# Shaping a minibinder against BolA

A histidine projects from a helix of BolA, a transcriptional regulator from Alphaproteobacteria, with charged residues nearby and a stretch of alanine and leucine farther along. A 94-residue minibinder lays its β-sheet across this helix and reaches the loop and strand that follow.

Target sequence: MSTKDTISAKLTAEFSPDYLNVIDESENHRGHGGWREGGETHFRVQISAKAFEGMNRVARHRAIHEILAEELADSVHALALEIRTPDEPDPRAARVAGQG

Starting binder: MIKYEDDDFVIDIYYVEPGKYLAILYLKKEVPKDISKEELKRIAKKGAKIALKVAKKKGIKNAKYKFILVVPSNGISISFDYDPNKGFRGFVIQ

A model of the two together, with the target as the first chain:
């Protein structure tokens, strides 16, 4: 099972998100001469879940990192998190829609 | 898991395997989005040194660490490693 699939499965099982997008950004750095193997994997997680209600930003990051600690310790070199609840504005939608 | 908090940091230290830990450092203070890489590294090392002291008090010795500094106020994170023989290395900002 790929690291991407493992992350997706763990976050789905724990948080039951209404939105989850796990993006492997490692391929975006694949290039001439710069191709790398053996330990760097860069992911971006975009997640919306009711489970994050009542949590401040530190608490939300901590909850996700706790679930993914094994991956962060091993194969995942960098992890960018975009965390919201269903009732919070999607930052990407707000930018596209203009000023709020 | 070892938890620590002071005025500047929230720190979580996870056991990974014998001789290896993951430490995640959450910066409580806001920093500007245009903060220099040098200042980010300085902050990251400061938090990591605290984590090493906390781990030592809990009986952890001569271990390797993966560190992640998380700056929740602006979305920046920085990953780096610590080896007791080589020090801090491998900084990556995202």
């Amino acid at each position: 099972m790929s690291t991407k699939d493992t992350i997706s499965a763990k976050l789905t099982a724990e948080f039951s998100p209404d939105y989850l997008n796990v993006i492997d950004e490692s391929e975006n750095h694949r290039g001439h001469g710069g191709w790398r193997e053996g330990g760097e994997t860069h992911f971006r997680v975009q997640i919306s879940a009711k489970a994050f209600e009542g949590m401040n930003r530190v608490a939300r990051h901590r909850a996700i990192h706790e679930i993914l600690a094994e991956e962060l310790a091993d194969s995942v070199h960098a992890l960018a998190l975009e965390i919201r609840t269903p009732d919070e504005p999607d930052p990407r939608a707000a930018r596209v829609a203009g000023q709020g | 898991m070892i938890k620590y908090e002071d005025d500047d940091f929230v720190i979580d230290i996870y056991y990974v395997e014998p001789g290896k830990y993951l430490a995640i450092l959450y910066l409580k203070k806001e920093v500007p989005k245009d903060i220099s890489k040098e200042e980010l590294k300085r902050i990251a090392k400061k938090g990591a040194k605290i984590a090493l002291k906390v781990a030592k008090k809990k009986g952890i010795k001569n271990a390797k660490y993966k560190f992640i500094l998380v700056v929740p106020s602006n979305g920046i994170s920085i990953s780096f490693d610590y080896d007791p023989n080589k020090g801090f290395r491998g900084f990556v900002i995202q």

Every structure and binding outcome described here is computed, not measured. Each step makes one or two swaps in the template, the best binder so far.

## The sheet face and its rim

Step 1 changes binder glycine 75 to glutamine, and computed binding is about the same. The glycine, in strand 5, has no steady partner, and the glutamine only grazes target Glu82. The starting design remains the template.

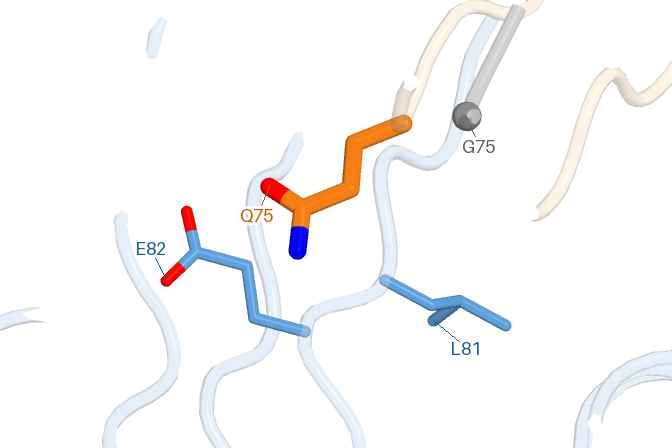
Glycine 75 to glutamine beside target Leu81 and Glu82, with the old residue gray, the new one orange and the target's residues blue. Only one of the repeated predictions is pictured each time, with dashes for its possible hydrogen bonds; the discussion ignores those that don't recur across predictions.

Step 2 pairs arginine 42 to lysine with isoleucine 68 to threonine, and predicted binding holds level. Position 42, in the binder's first helix, makes no steady target contact with either side chain. On strand 4, the smaller, more polar threonine loses isoleucine's contact with target Leu72, while binder Ser73 gains a backbone hydrogen bond to target Arg57. Neither swap is kept.

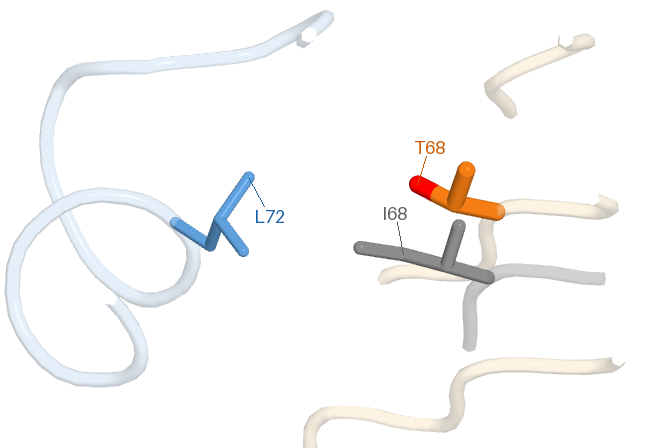
Isoleucine 68 to threonine, with target Leu72.

Step 3, valine 70 to isoleucine, makes no real difference to computed binding. This strand 4 valine rests against target His61, and isoleucine also reaches target His65, the histidine in the middle of the site. An extra carbon seems to fit without benefit, so valine stays.

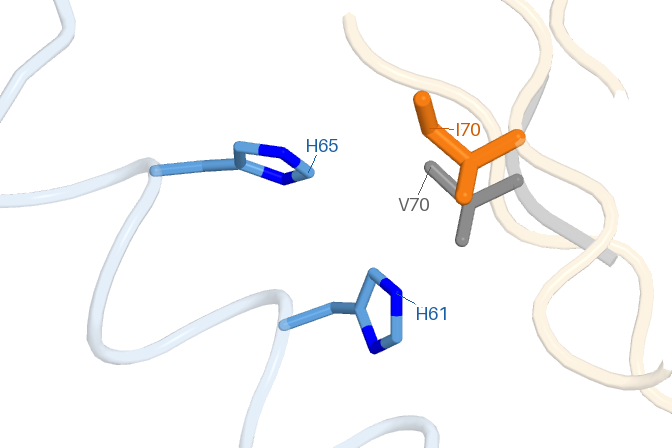
Valine 70 to isoleucine, with target His61 and His65.

Step 4, isoleucine 24 to tyrosine, is predicted to weaken binding. The isoleucine, on strand 3, lies against target His65. The variant cannot be placed reliably on the target, so crowding by the larger ring is only a possible explanation. The template is unchanged.

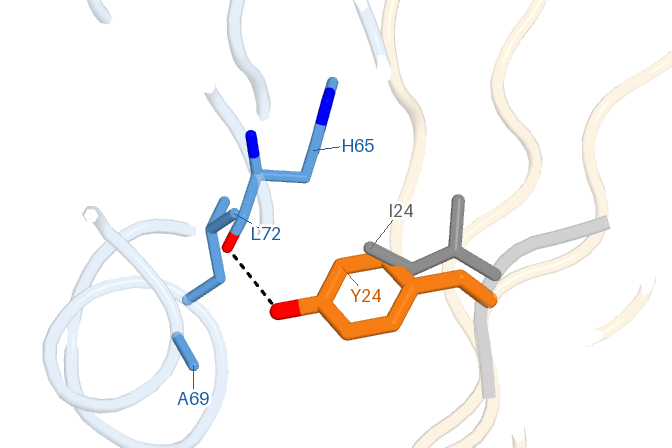
Isoleucine 24 to tyrosine, with target His65, Ala69 and Leu72.

Step 5 combines lysine 66 to leucine with serine 73 to lysine, giving a much poorer predicted binder that is discarded. Binder Lys66, on strand 4, hydrogen-bonds to the backbone of target Leu72, Val76 and His77, where the helix gives way to a loop. Binder Ser73, in a loop, merely brushes target Arg57. Leucine cannot make the lysine's bonds, which may explain the loss, but the variant's pose is uncertain and either swap could contribute.

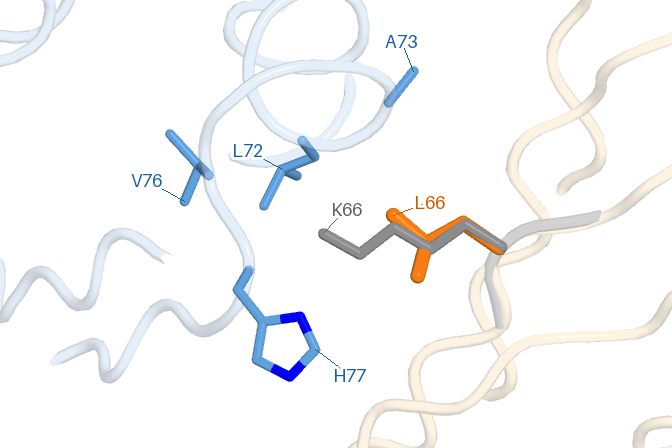
Lysine 66 to leucine, overlaid on the template's pose, with target Leu72, Ala73, Val76 and His77.

## Along the target helix and into its loop

In step 6, tyrosine 14 to arginine, computed binding goes up sharply. The tyrosine, on strand 2, touches target Glu66 and Ala69, and the arginine keeps only Ala69. A positive charge may suit the neighborhood of that glutamate, especially as binder Asp12 now lies close to it, but this model shows no salt bridge from the arginine.

Elsewhere, binder Gly75 gains a backbone-to-backbone hydrogen bond with target Leu81, and binder Ser77 bonds to the backbone of target Leu79. Binder Tyr26 loses its hydrogen bond to target His65. Part of the benefit may therefore come from better seating along the target's strand. This variant becomes the template.

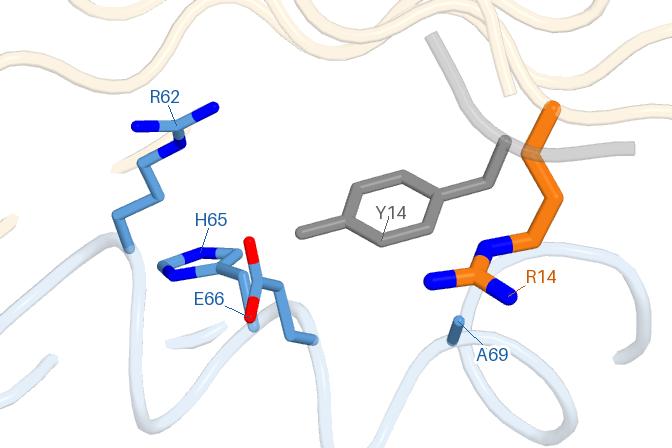
Tyrosine 14 to arginine, with target Arg62, His65, Glu66 and Ala69.

Step 7 changes leucine 25 to methionine and tyrosine 26 to phenylalanine, both on strand 3, leaving predicted binding much as it was. Position 25 has no lasting target contact either way. The phenylalanine retains target His61, Arg62 and His65 but loses Val58, suggesting that the hydroxyl adds little. Neither swap carries forward.

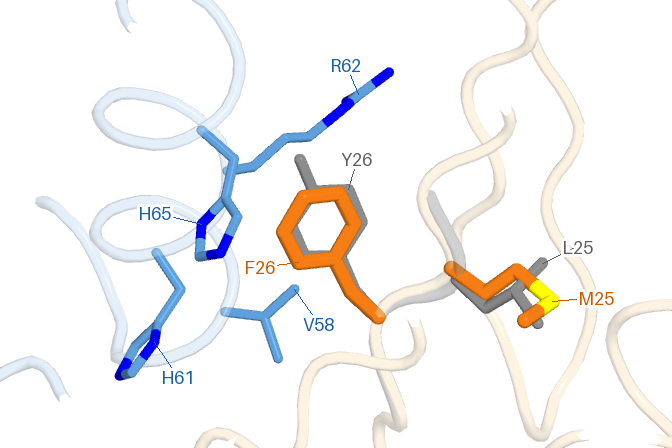
Tyrosine 26 to phenylalanine and leucine 25 to methionine, with target Val58, His61, Arg62 and His65.

Step 8, valine 10 to isoleucine with serine 79 to phenylalanine, is predicted to stabilize the complex. On strand 2, position 10 keeps target Arg62 and gives up Val58. On strand 5, the serine's hydrogen bond to the backbone of target His77 is replaced by a ring lying against target Leu72, Val76, His77, Ala78 and Leu79. Binder Tyr26 meanwhile loses touch with target Val58 and His61. Covering the largely nonpolar patch plausibly drives the gain, though neither swap is tested alone. Both enter the template.

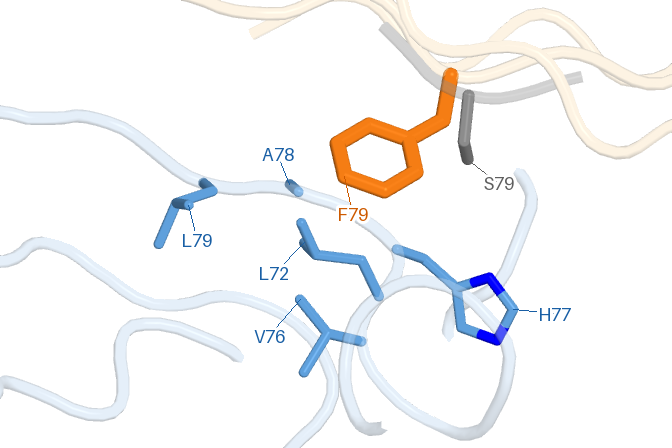
Serine 79 to phenylalanine, with target Leu72, Val76, His77, Ala78 and Leu79.

With step 9, valine 70 to histidine, computed binding goes down steeply. In this template the valine sits against both target His61 and His65. A larger, polar ring may fit poorly there, although the variant has no dependable pose to confirm it. Valine is retained.

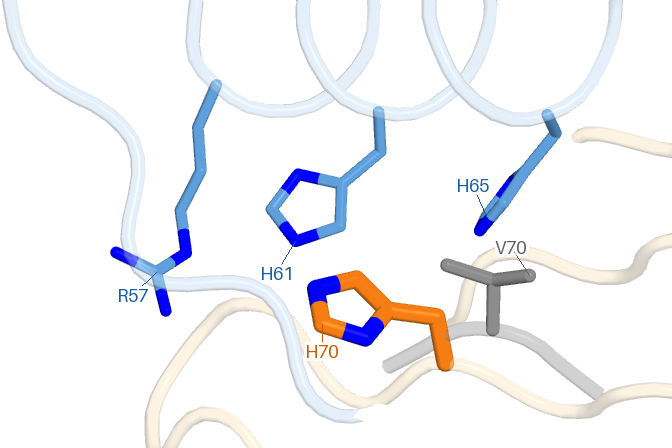
Valine 70 to histidine, with target Arg57, His61 and His65.

Step 10 makes lysine 66 to valine and valine 92 to serine together, and is predicted to weaken binding greatly. The lysine's hydrogen bonds to the backbone of target Leu72 and Val76 disappear, and the valine only skims target Leu72 and Ala73. Near the binder's tail, position 92 trades target Gly33 for glancing contacts with His42 and His77. A new salt bridge from binder Arg14 to target Glu66 evidently does not compensate, and both swaps are dropped.

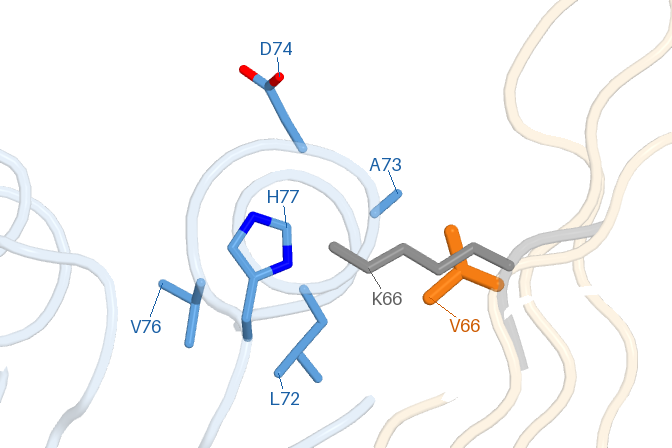
Lysine 66 to valine, with target Leu72, Ala73, Val76 and His77.

## The binder's loops and neighboring strands

Step 11, tyrosine 26 to phenylalanine with glutamate 30 to aspartate, yields a comparable predicted binder. The ring keeps target Arg62 and His65 and adds His61, while either acid at loop position 30 forms a salt bridge with target Arg57. The template stands.

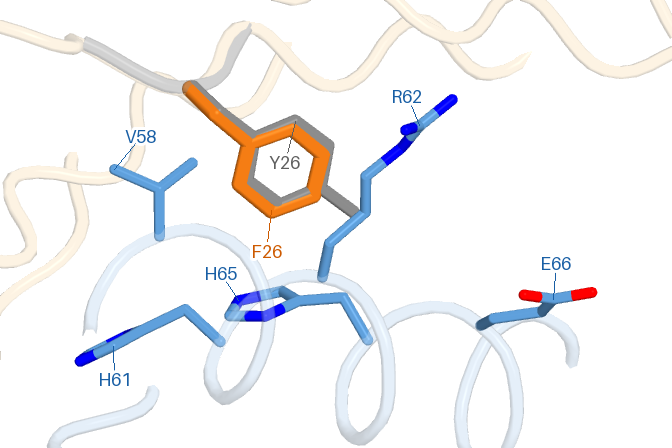
Tyrosine 26 to phenylalanine, with target His61, Arg62 and His65.

Step 12, glutamine 94 to leucine, is predicted to destabilize the complex. Both versions of the binder's last residue lean on target Ala78, so the contacts do not explain the loss. Glutamine stays.

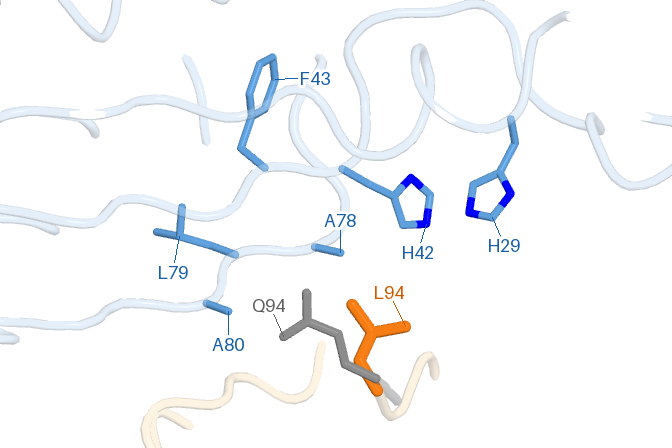
Glutamine 94 to leucine, with target His29, His42, Phe43 and Ala78.

Step 13 takes glutamate 30 to aspartate alone, and computed binding scarcely moves. The salt bridge to target Arg57 survives the shorter side chain, so either length seems adequate. The swap is not adopted.

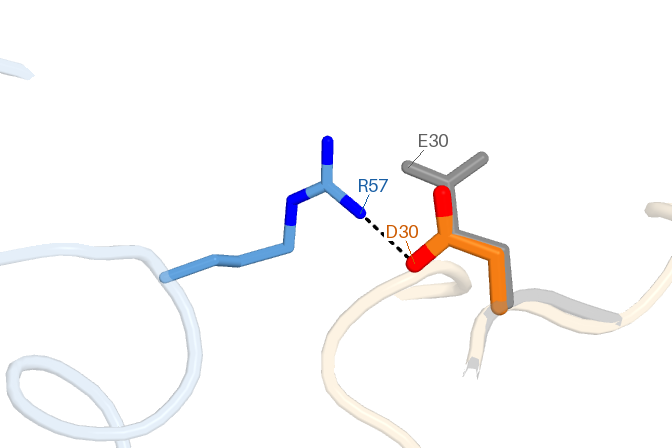
Glutamate 30 to aspartate, with target Arg57.

## Strands 4 and 5 and their surroundings

Step 14, lysine 66 to alanine with isoleucine 68 to threonine, produces a far poorer predicted binder. Both original side chains touch target Leu72, and neither replacement holds any steady target contact. The lysine's hydrogen bonds vanish, as does the backbone bond between binder Gly75 and target Leu81. Threonine is tolerated in step 2, which casts suspicion on position 66, although that step uses an earlier template. Neither swap is kept.

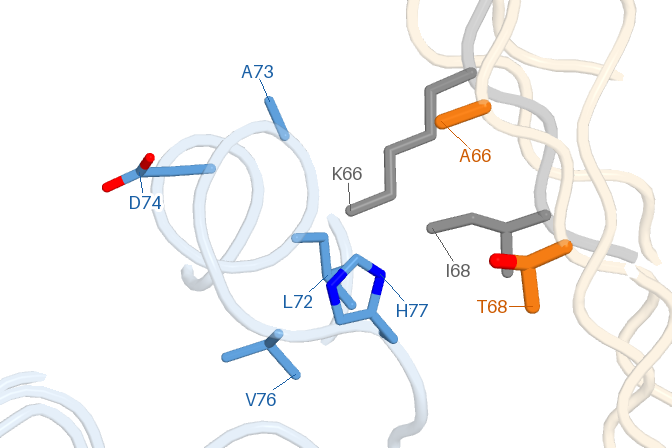
Lysine 66 to alanine and isoleucine 68 to threonine, with target Leu72, Ala73 and Val76.

Step 15, valine 70 to glutamine, is predicted to destabilize the complex severely. Glutamine still meets target His61 and His65 and even hydrogen-bonds to His61, but binder Gly75 again loses its bond to target Leu81. Taken with isoleucine and histidine, this suggests that position 70 suits a compact, branched, nonpolar side chain: a new hydrogen bond need not repay the cost of taking an amide out of water. The template keeps valine.

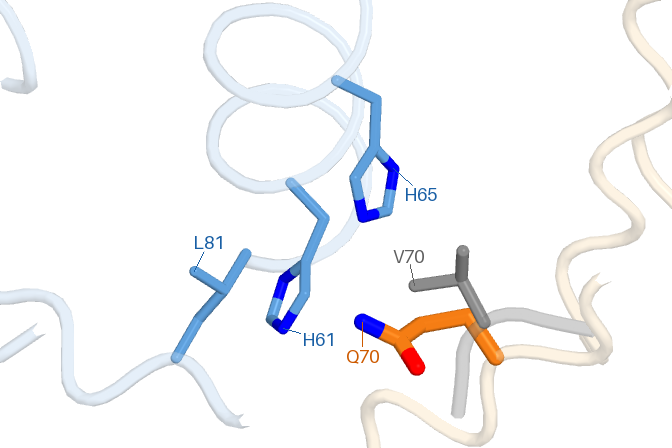
Valine 70 to glutamine, with target His61, His65 and Leu81.

After step 16, asparagine 74 to histidine, predicted binding is essentially unchanged. Neither residue at this loop position engages the target steadily. Binder Ser77 gains a backbone-to-backbone bond with target Leu79 to no evident advantage, and the swap is set aside.

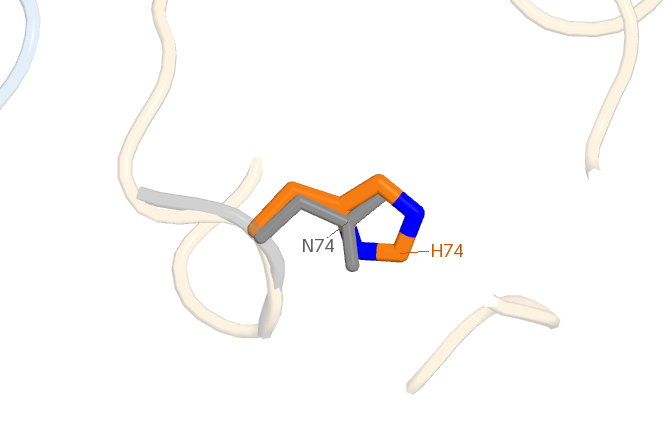
Asparagine 74 to histidine, with no target residue near enough to draw.

Step 17 returns arginine 14 to tyrosine and phenylalanine 79 to serine, and computed binding goes down a long way. The tyrosine regains target Glu66 and the serine its bond to the backbone of target His77. Lost are the ring's broad coverage and the bond from binder Gly75 to target Leu81. This agrees with steps 6 and 8 without dividing the loss between the positions. The template is retained.

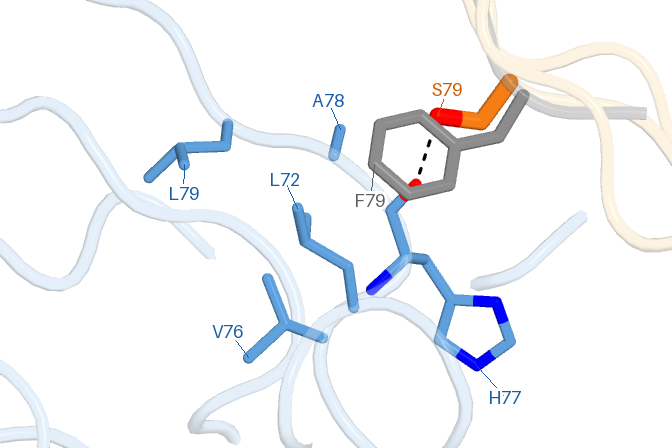
Phenylalanine 79 to serine, with target Leu72, Val76, His77, Ala78 and Leu79.

Step 18, proline 72 to glutamine with glutamine 94 to phenylalanine, is predicted to weaken binding greatly and is not carried forward. The loop proline nestles against target Arg57, Val58 and His61. Glutamine hydrogen-bonds with the first two but leaves His61. The phenylalanine spreads over a wide target patch including His29, His42, Phe43 and Ala80, while binder Lys66 loses its packing against target Leu72 and Ala73. Losing proline's rigidity may matter, as may a nonpolar residue at position 94, given step 12.

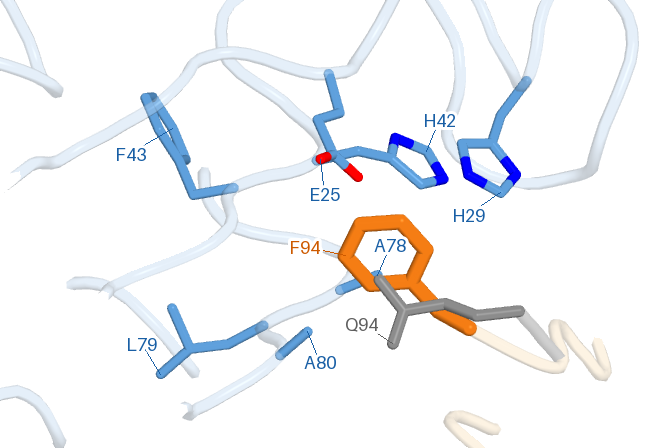
Glutamine 94 to phenylalanine, with target His29, His42, Phe43, Ala78 and Ala80.

## The whole interface

The best design is the template from step 8, carrying valine 10 to isoleucine, tyrosine 14 to arginine and serine 79 to phenylalanine. It is a far better predicted binder than the start, and its interface is modelled with confidence.

Final binder: MIKYEDDDFIIDIRYVEPGKYLAILYLKKEVPKDISKEELKRIAKKGAKIALKVAKKKGIKNAKYKFILVVPSNGISIFFDYDPNKGFRGFVIQ

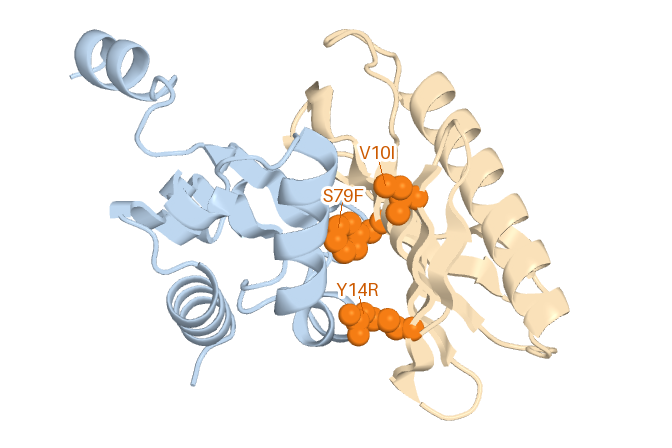
The final complex, with the target pale blue, the binder pale orange and side chains that differ from the start as orange spheres.

Over the target's His61 and His65, the predictions favor branched, nonpolar binder side chains: isoleucine at 24 and valine or isoleucine at 70, with tyrosine or phenylalanine at 26. They favor arginine over tyrosine at 14, near target Glu66 and Ala69. They also favor phenylalanine at 79, covering the target's patch from Leu72 to Leu79, in company with isoleucine at 10. Either acid at binder position 30 can pair with target Arg57.

Binder Lys66 appears worth keeping for its bonds to the backbone at the end of the target helix. Every variant lacking it fares far worse, though each carries a second swap, a caveat that also applies to binder Pro72. The predictions argue against tyrosine at 24, histidine or glutamine at 70, and leucine at 94. They also caution against trusting added contacts when existing ones elsewhere in the interface are lost.